Shaping a nanobody against a bacterial LSM domain protein

We start with a nanobody of 124 residues that has no reliably modelled seat on its target, a bacterial LSM domain protein. Every structure and every rise or fall in binding here is computed, and none has been checked by measurement.

The target sequence is: MKLNQSLEGKNVKITCIDGEVFTGIVSDYIFPDDNEPEGVAAIDIDNCPQKSGESVSFNENEIDDIKIIE

The starting nanobody is: QVQLQESGGGLVQPGGSLRLSCAASGFNFSIKNMSWVRQAPEKGLEWVSTISFHEGYTYYKDSVKGRFTVSRDNAKNTLYLQMNSLKPEDAAQYYCARLRIRPSSRDERTIALRGQGTQVTVSS

The two are predicted to dock like this:
Amino acid sequence: MKLNQSLEGKNVKITCIDGEVFTGIVSDYIFPDDNEPEGVAAIDIDNCPQKSGESVSFNENEIDDIKIIE
Amino acid sequence: QVQLQESGGGLVQPGGSLRLSCAASGFNFSIKNMSWVRQAPEKGLEWVSTISFHEGYTYYKDSVKGRFTVSRDNAKNTLYLQMNSLKPEDAAQYYCARLRIRPSSRDERTIALRGQGTQVTVSS
């Protein structure tokens, strides 16, 4: 799924291709050129209850769906 | 021009105290979990502490609990580490860092961003 920098700061629900679901605030967008070795875009989310205290990183090819939560 | 700039290191005697600061710029500090990591000459990089952006929860490596206090000031984009009761084994280059974990990982953190570090030396 294509990612872009406008997601930064948004509260999101991420469904991974394996069916796992994560929620949190998008704290960073990573351009493909900055994401070695995969070379694809990625996002980090913080305030993720599934991984308390961690910043969880998702490559765009691991994501099935993203929804912005108000 | 994302930057992290550590300061406040120095030479102290065992039992002494130091306060480290980390000035952040070029990103939205207030919505990011922030960490301290350290590297001693004979050891690899070692996680020390993390503070969450939400509610300011704090997490510590067992060997520093009760001696170190992590804090943040979002208005100043600054992360702090108050280090008390310093021991020779605490001597290291200290880095302010963003750490990342994979959604499927059990315990594998990687460094997404860090500064140049600040040296803490504990002399006997």

Residues are numbered sequentially along each chain, with no antibody numbering scheme. Each trial makes its swaps in the parent sequence, meaning the best binder so far, and is judged against it.

What verdict would you give I to W at position 31, K to A at 32, H to N at 54 and I to L at 101, all together? Unfavourable; predicted binding goes down. These swaps span all three binding loops, adding bulk and removing a charge in CDR1, removing a ring in CDR2 and reshaping a nonpolar side chain in CDR3. Neither design can be placed with confidence, so contacts cannot explain the loss.

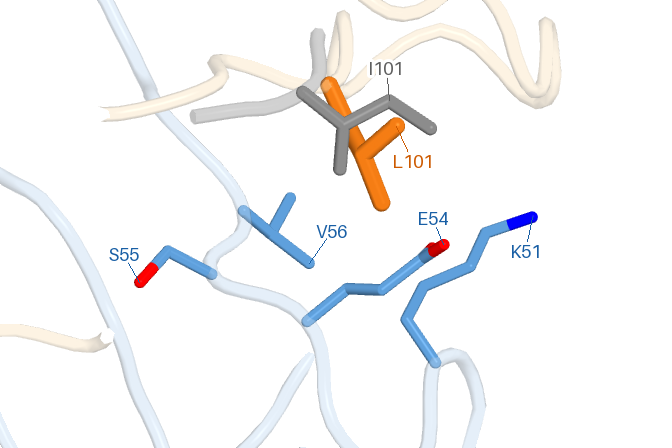
I to L at binder position 101 is shown with target K51, E54, S55 and V56, the old side chain in gray, the new in orange and the target residues in blue. These views use one predicted model apiece and draw its polar contacts as dashes; some don't hold up in repeat predictions, and the text doesn't count them.

Would T to Q at position 50, F to K at 53, H to N at 54 and L to H at 99 strengthen the binder's grip? No, the modelled grip weakens. Hydrophobic side chains in CDR2 and CDR3 give way to more polar ones, but the pose remains uncertain and no single swap can take the blame.

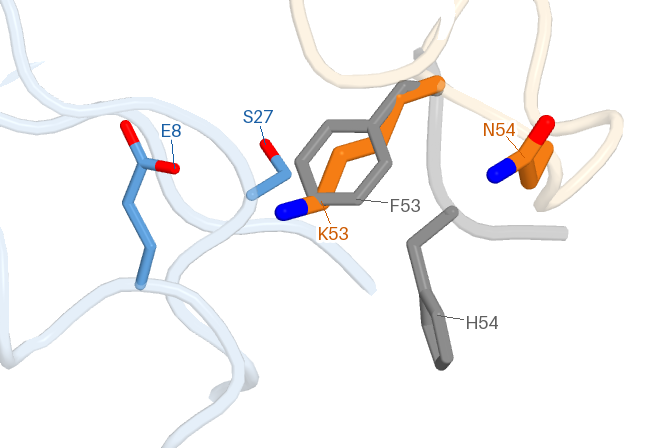
F to K at 53 and H to N at 54 appear with target E8 and S27, the old binder laid onto the new pose.

Tell me plainly, does combining H to N at position 54, R to Y at 98, R to T at 100 and P to H at 103 help or harm binding? It harms, by the prediction. CDR3 gives up two positive charges and a rigid proline. Losing arginines could be costly against so acidic a target, though without a dependable pose that is only a guess.

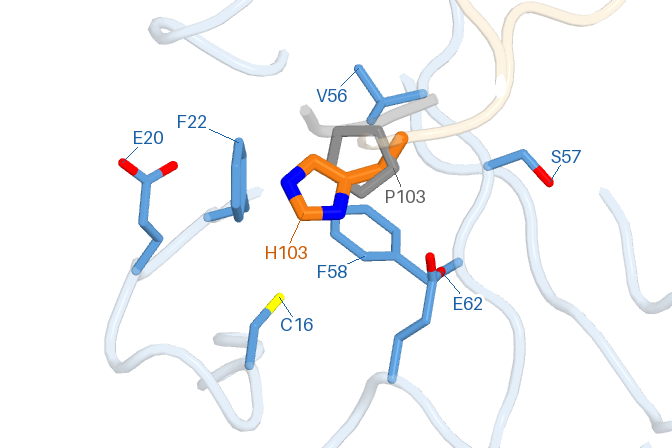
P to H at 103 is shown among target residues including F22, V56 and F58.

Might P to L at position 103, on its own, be expected to bind more poorly? No; predicted binding is similar. This variant does settle into a pose, with the CDR3 leucine resting against target F22 and V56, a nonpolar patch suited to its greasy side chain. A tie leaves the parent sequence unchanged.

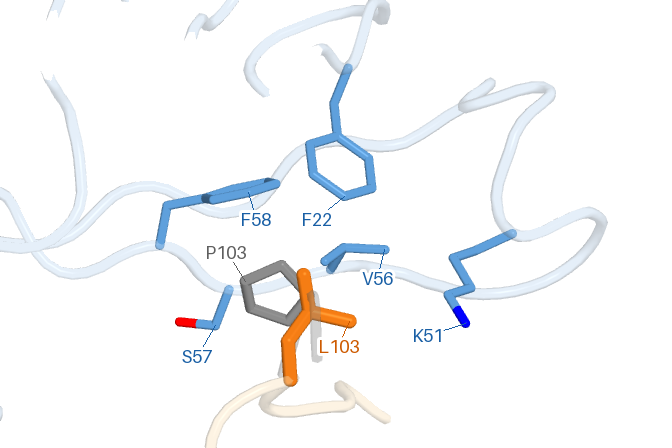
P to L at 103 is shown with target F22, K51, V56, S57 and F58.

How would you judge P to I at position 103? Unfavourably; computed binding drops, and the pose stays unresolved. Isoleucine has the same atoms as leucine but branches right beside the backbone, so we can infer that shape matters here as well as greasiness.

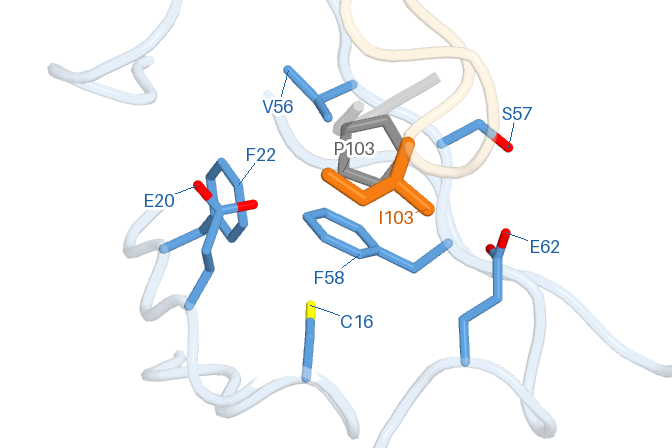
P to I at 103 appears with target residues including F22, V56 and F58.

Would R to H at position 102 tighten the hold on the target? No, it is predicted to loosen it. A long, positive CDR3 side chain becomes a shorter, mostly neutral ring. The charge or the reach may be missed, but neither design sits definitely enough to show us a lost contact.

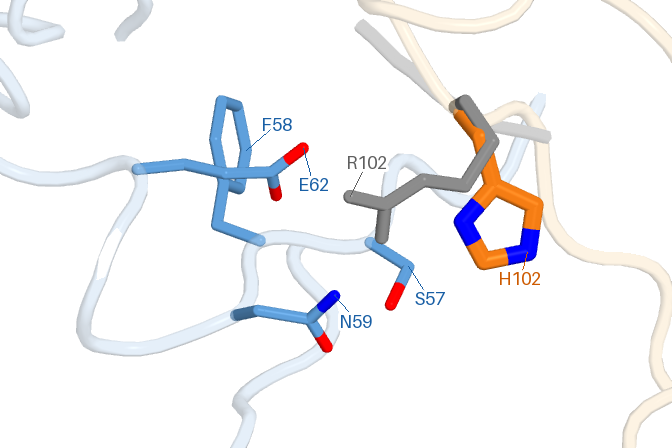
R to H at 102 is shown with target S57, F58, N59 and E62.

Does R to E at position 106 help or harm? It helps predicted binding, and E106 enters the parent sequence. The binder now takes up a definite pose, in which this CDR3 glutamate just grazes target K51. So light a contact suggests an electrostatic explanation: arginine would repel that lysine, whereas glutamate attracts it.

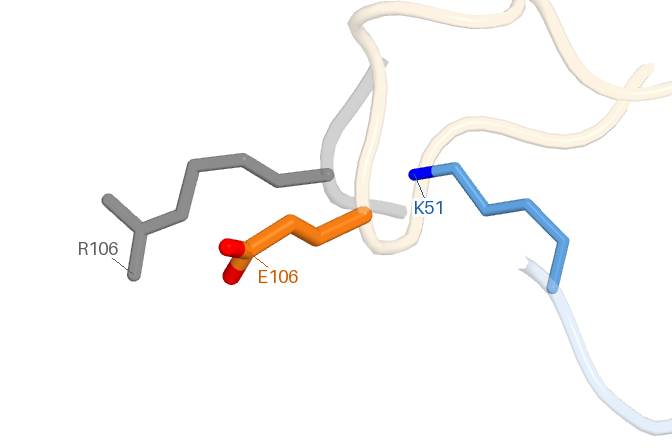
R to E at 106 is shown with target K51.

Should we expect poorer binding from P to G at position 103? Yes, much poorer binding is predicted. In the parent sequence, P103 lies against target F22, V56 and F58 while its backbone hydrogen bonds to target K51. With glycine, the binder no longer has a clear pose. Glycine offers no side chain to cover the patch and makes the loop more flexible, and either could contribute.

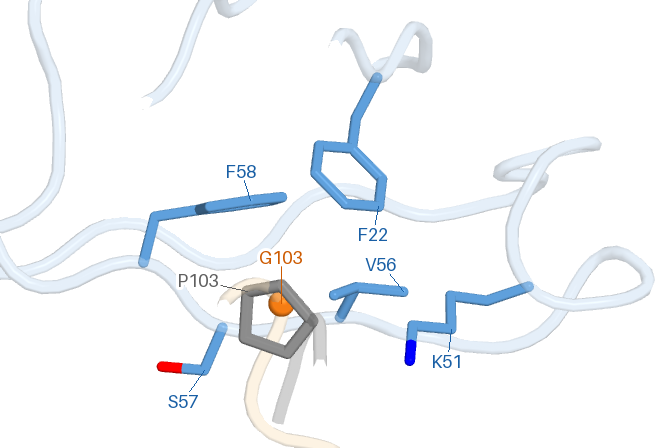
P to G at 103 appears with target F22, K51, V56, S57 and F58.

What is your verdict on I to F at position 31? Strongly unfavourable; modelled binding falls a long way. The CDR1 isoleucine only brushes target S27 and D46, yet with phenylalanine the whole placement becomes uncertain. Perhaps a large ring does not fit beside this polar surface, which would agree with the earlier loss involving tryptophan here. A light contact need not mean spare room.

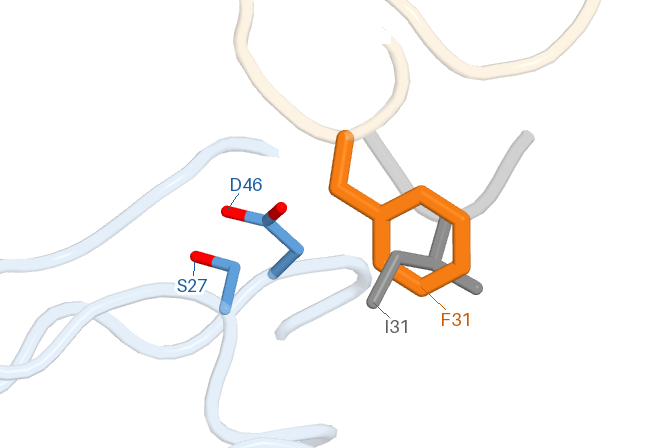
I to F at 31 is shown with target S27 and D46.

Would S to I at position 105, with E to Y at 106, strengthen the grip? No, the predicted grip is far weaker. Beforehand, both CDR3 residues meet target K51, S105 through a backbone hydrogen bond and E106 glancingly. Afterwards there is no trustworthy pose. Added bulk and the lost negative charge are both plausible causes, and this trial cannot separate them.

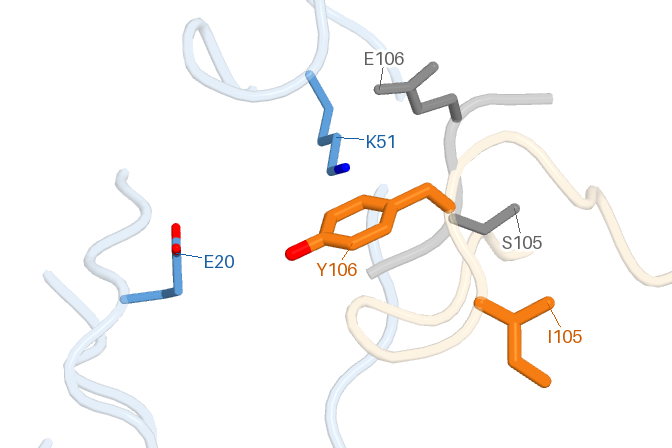
S to I at 105 and E to Y at 106 appear with target E20 and K51.

Plainly, then, do H to F at position 54 and R to K at 109 help or harm? Together they harm computed binding. In CDR2, phenylalanine leans on target N47 just as histidine does. In CDR3, lysine keeps the salt bridge to target E54 but loses arginine's packing against it, and binder R100 also stops packing against target D44. Arginine's broad, flat tip may offer more than charge, though neither swap is tested alone.

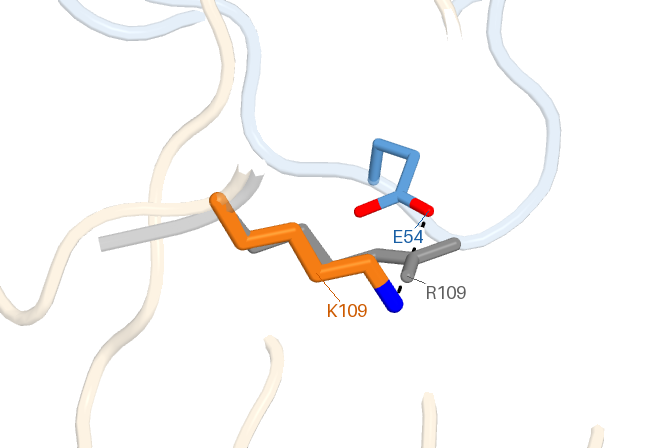
R to K at 109 is shown with target E54.

Might S to D at position 52, with E to D at 55, bind more poorly? No; it is predicted to bind far better, and both swaps join the parent sequence. Neither of the old CDR2 residues holds a steady contact with the target. Now D52 presses against target N47 and hydrogen bonds to it, while D55 touches it lightly. An aspartate readily accepts a hydrogen bond from an asparagine amide, which probably explains some of the gain, but the credit belongs to the pair.

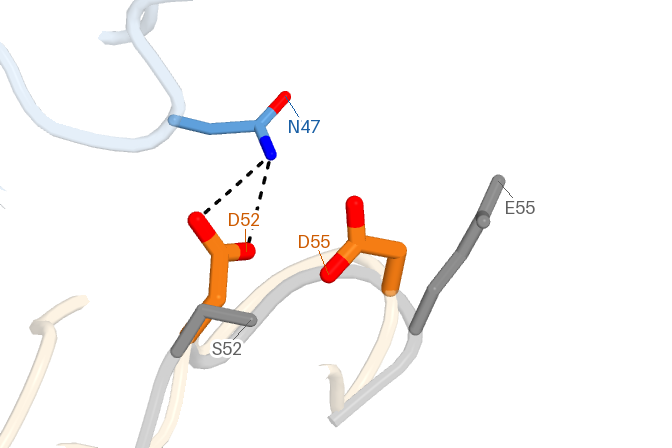
S to D at 52 and E to D at 55 are shown with target N47.

What verdict does P to T at position 103 deserve? A very unfavourable one; predicted binding drops steeply. Threonine still meets target F22 but loses V56, F58 and the backbone hydrogen bond to K51. The effects spread: binder N33 and R102 lose their hydrogen bonds to the target backbone at E54 and S57, and binder S105 loses its bond to target K51. A new hydrogen bond from binder S104 to target E62 does not make up for this. A small, polar, branched residue seems to suit neither the patch nor the loop's shape.

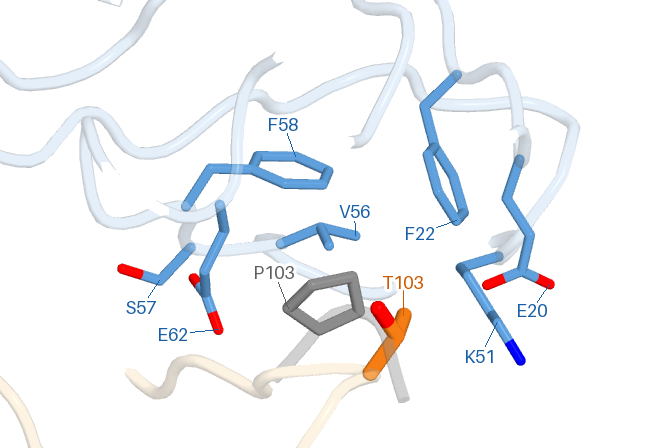
P to T at 103 appears with target residues including F22, K51, V56 and F58.

Would R to K at position 100 give a firmer grip? No, modelled binding stays roughly where it is, and the parent sequence keeps arginine. Both side chains reach from CDR3 to form a salt bridge with target D44 and lie against target S57, with lysine trading contact with target I30 for S55. The shared positive charge appears to be what counts.

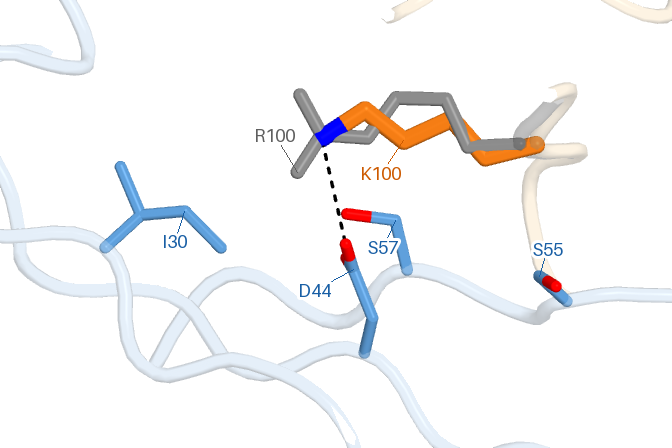
R to K at 100 is shown with target I30, D44, S55 and S57.

Take S to N at position 30, H to F at 54, Y to I at 57 and S to G at 104: help or harm? They help, the prediction says, and all four pass into the parent sequence. Binder positions 30 in CDR1, 57 in CDR2 and 104 in CDR3 have no lasting target contact before or after, and position 54 rests on target N47 either way. The contacts do not explain this gain. Notice that F54 has now appeared in both a losing and a winning combination, so its own worth is unknown.

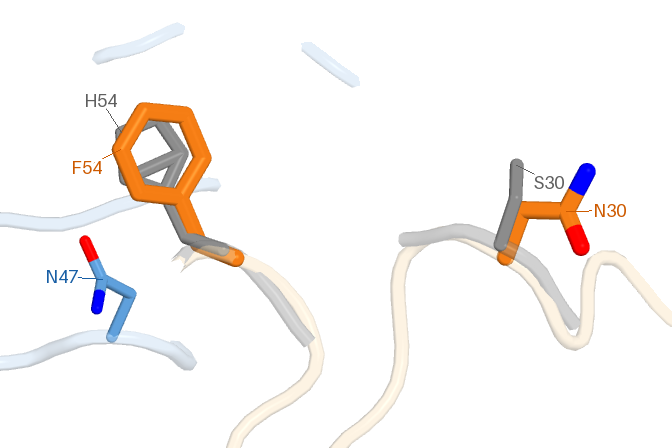
H to F at 54 and S to N at 30 are shown with target N47.

Would you expect E to L at position 106 to bind more poorly? Yes, poorer binding is expected. Leucine loses the faint contact with target K51, and although binder F54 picks up packing against target I25, the balance is a loss. Glutamate has now beaten both a positive and a neutral residue in single swaps, supporting the inference that negative charge is useful here.

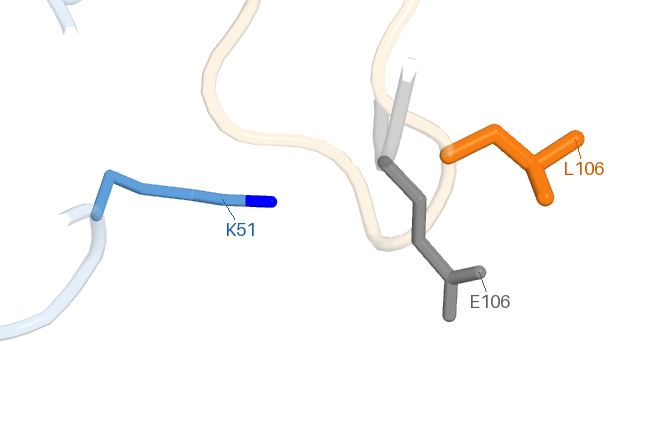
E to L at 106 is shown with target K51.

How would you rate K to A at position 32, N to R at 33, F to K at 53 and F to Y at 54? Very unfavourably; computed binding falls sharply. In the parent's CDR1, K32 hydrogen bonds to the backbone of target S27, and N33 lies against target D46, bonding to it and to the backbone of target E54. In CDR2, F53 covers target I25, D46 and N47, and F54 also meets N47. The variant has no settled pose. Disturbing so many fitted side chains at once probably undoes the interface, but we cannot single one out.

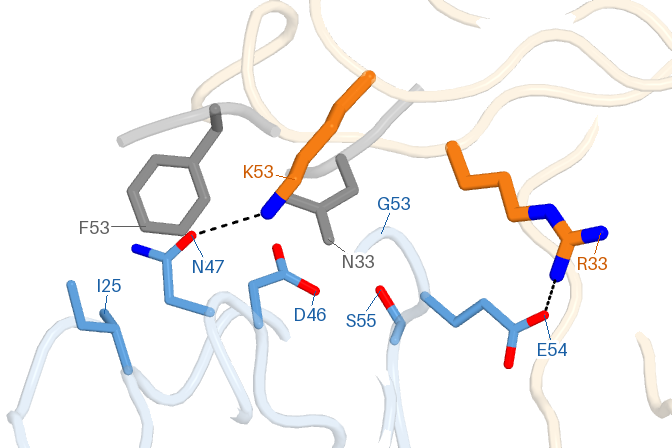
N to R at 33 and F to K at 53 appear with target residues including I25, D46, N47 and E54.

The best design overall therefore carries S to N at position 30, S to D at 52, H to F at 54, E to D at 55, Y to I at 57, S to G at 104 and R to E at 106. It is predicted to bind far better than the start, with a confidently modelled interface.

Its sequence is: QVQLQESGGGLVQPGGSLRLSCAASGFNFNIKNMSWVRQAPEKGLEWVSTIDFFDGITYYKDSVKGRFTVSRDNAKNTLYLQMNSLKPEDAAQYYCARLRIRPGSEDERTIALRGQGTQVTVSS

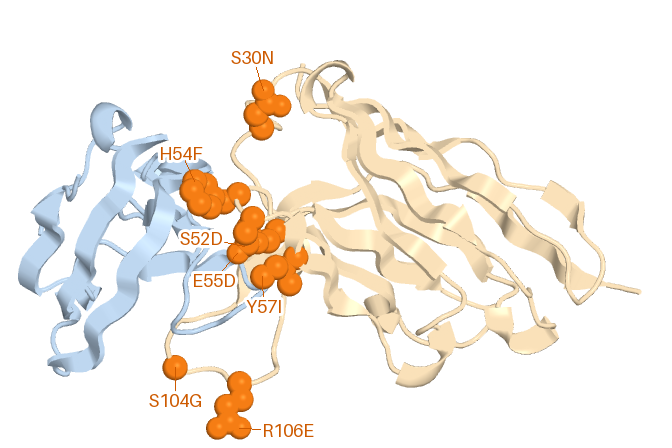
The whole final complex shows the target in pale blue and the binder in pale orange, with side chains that differ from the start as orange spheres.

So what does this target want? The predictions favour a CDR3 that matches charges locally. Binder R98 forms salt bridges with target D44 and D46, R100 with D28 and D44, R102 with E62, and R109 with E54. Lysine serves about as well at 100, while position 106, near target K51, does best with glutamate. Binder I101 pairs its backbone with target S55 and S57, and P103 covers the nonpolar patch of target F22, V56 and F58. Only leucine matches proline there among the residues tried, and that tie is in the starting design.

In the other loops, the favoured design surrounds target N47 with hydrogen bond acceptors at binder positions 52 and 55 and aromatic rings at 53 and 54. Binder Y59 lies against target S52 and G53, while binder I31, K32 and N33 supply compact packing and hydrogen bonds around target S27 and D46. The predictions argue against glycine, threonine or isoleucine at binder position 103, a large ring at 31, histidine at 102, giving up the negative charge at 106, and replacing several of the CDR1 and CDR2 contact residues at once.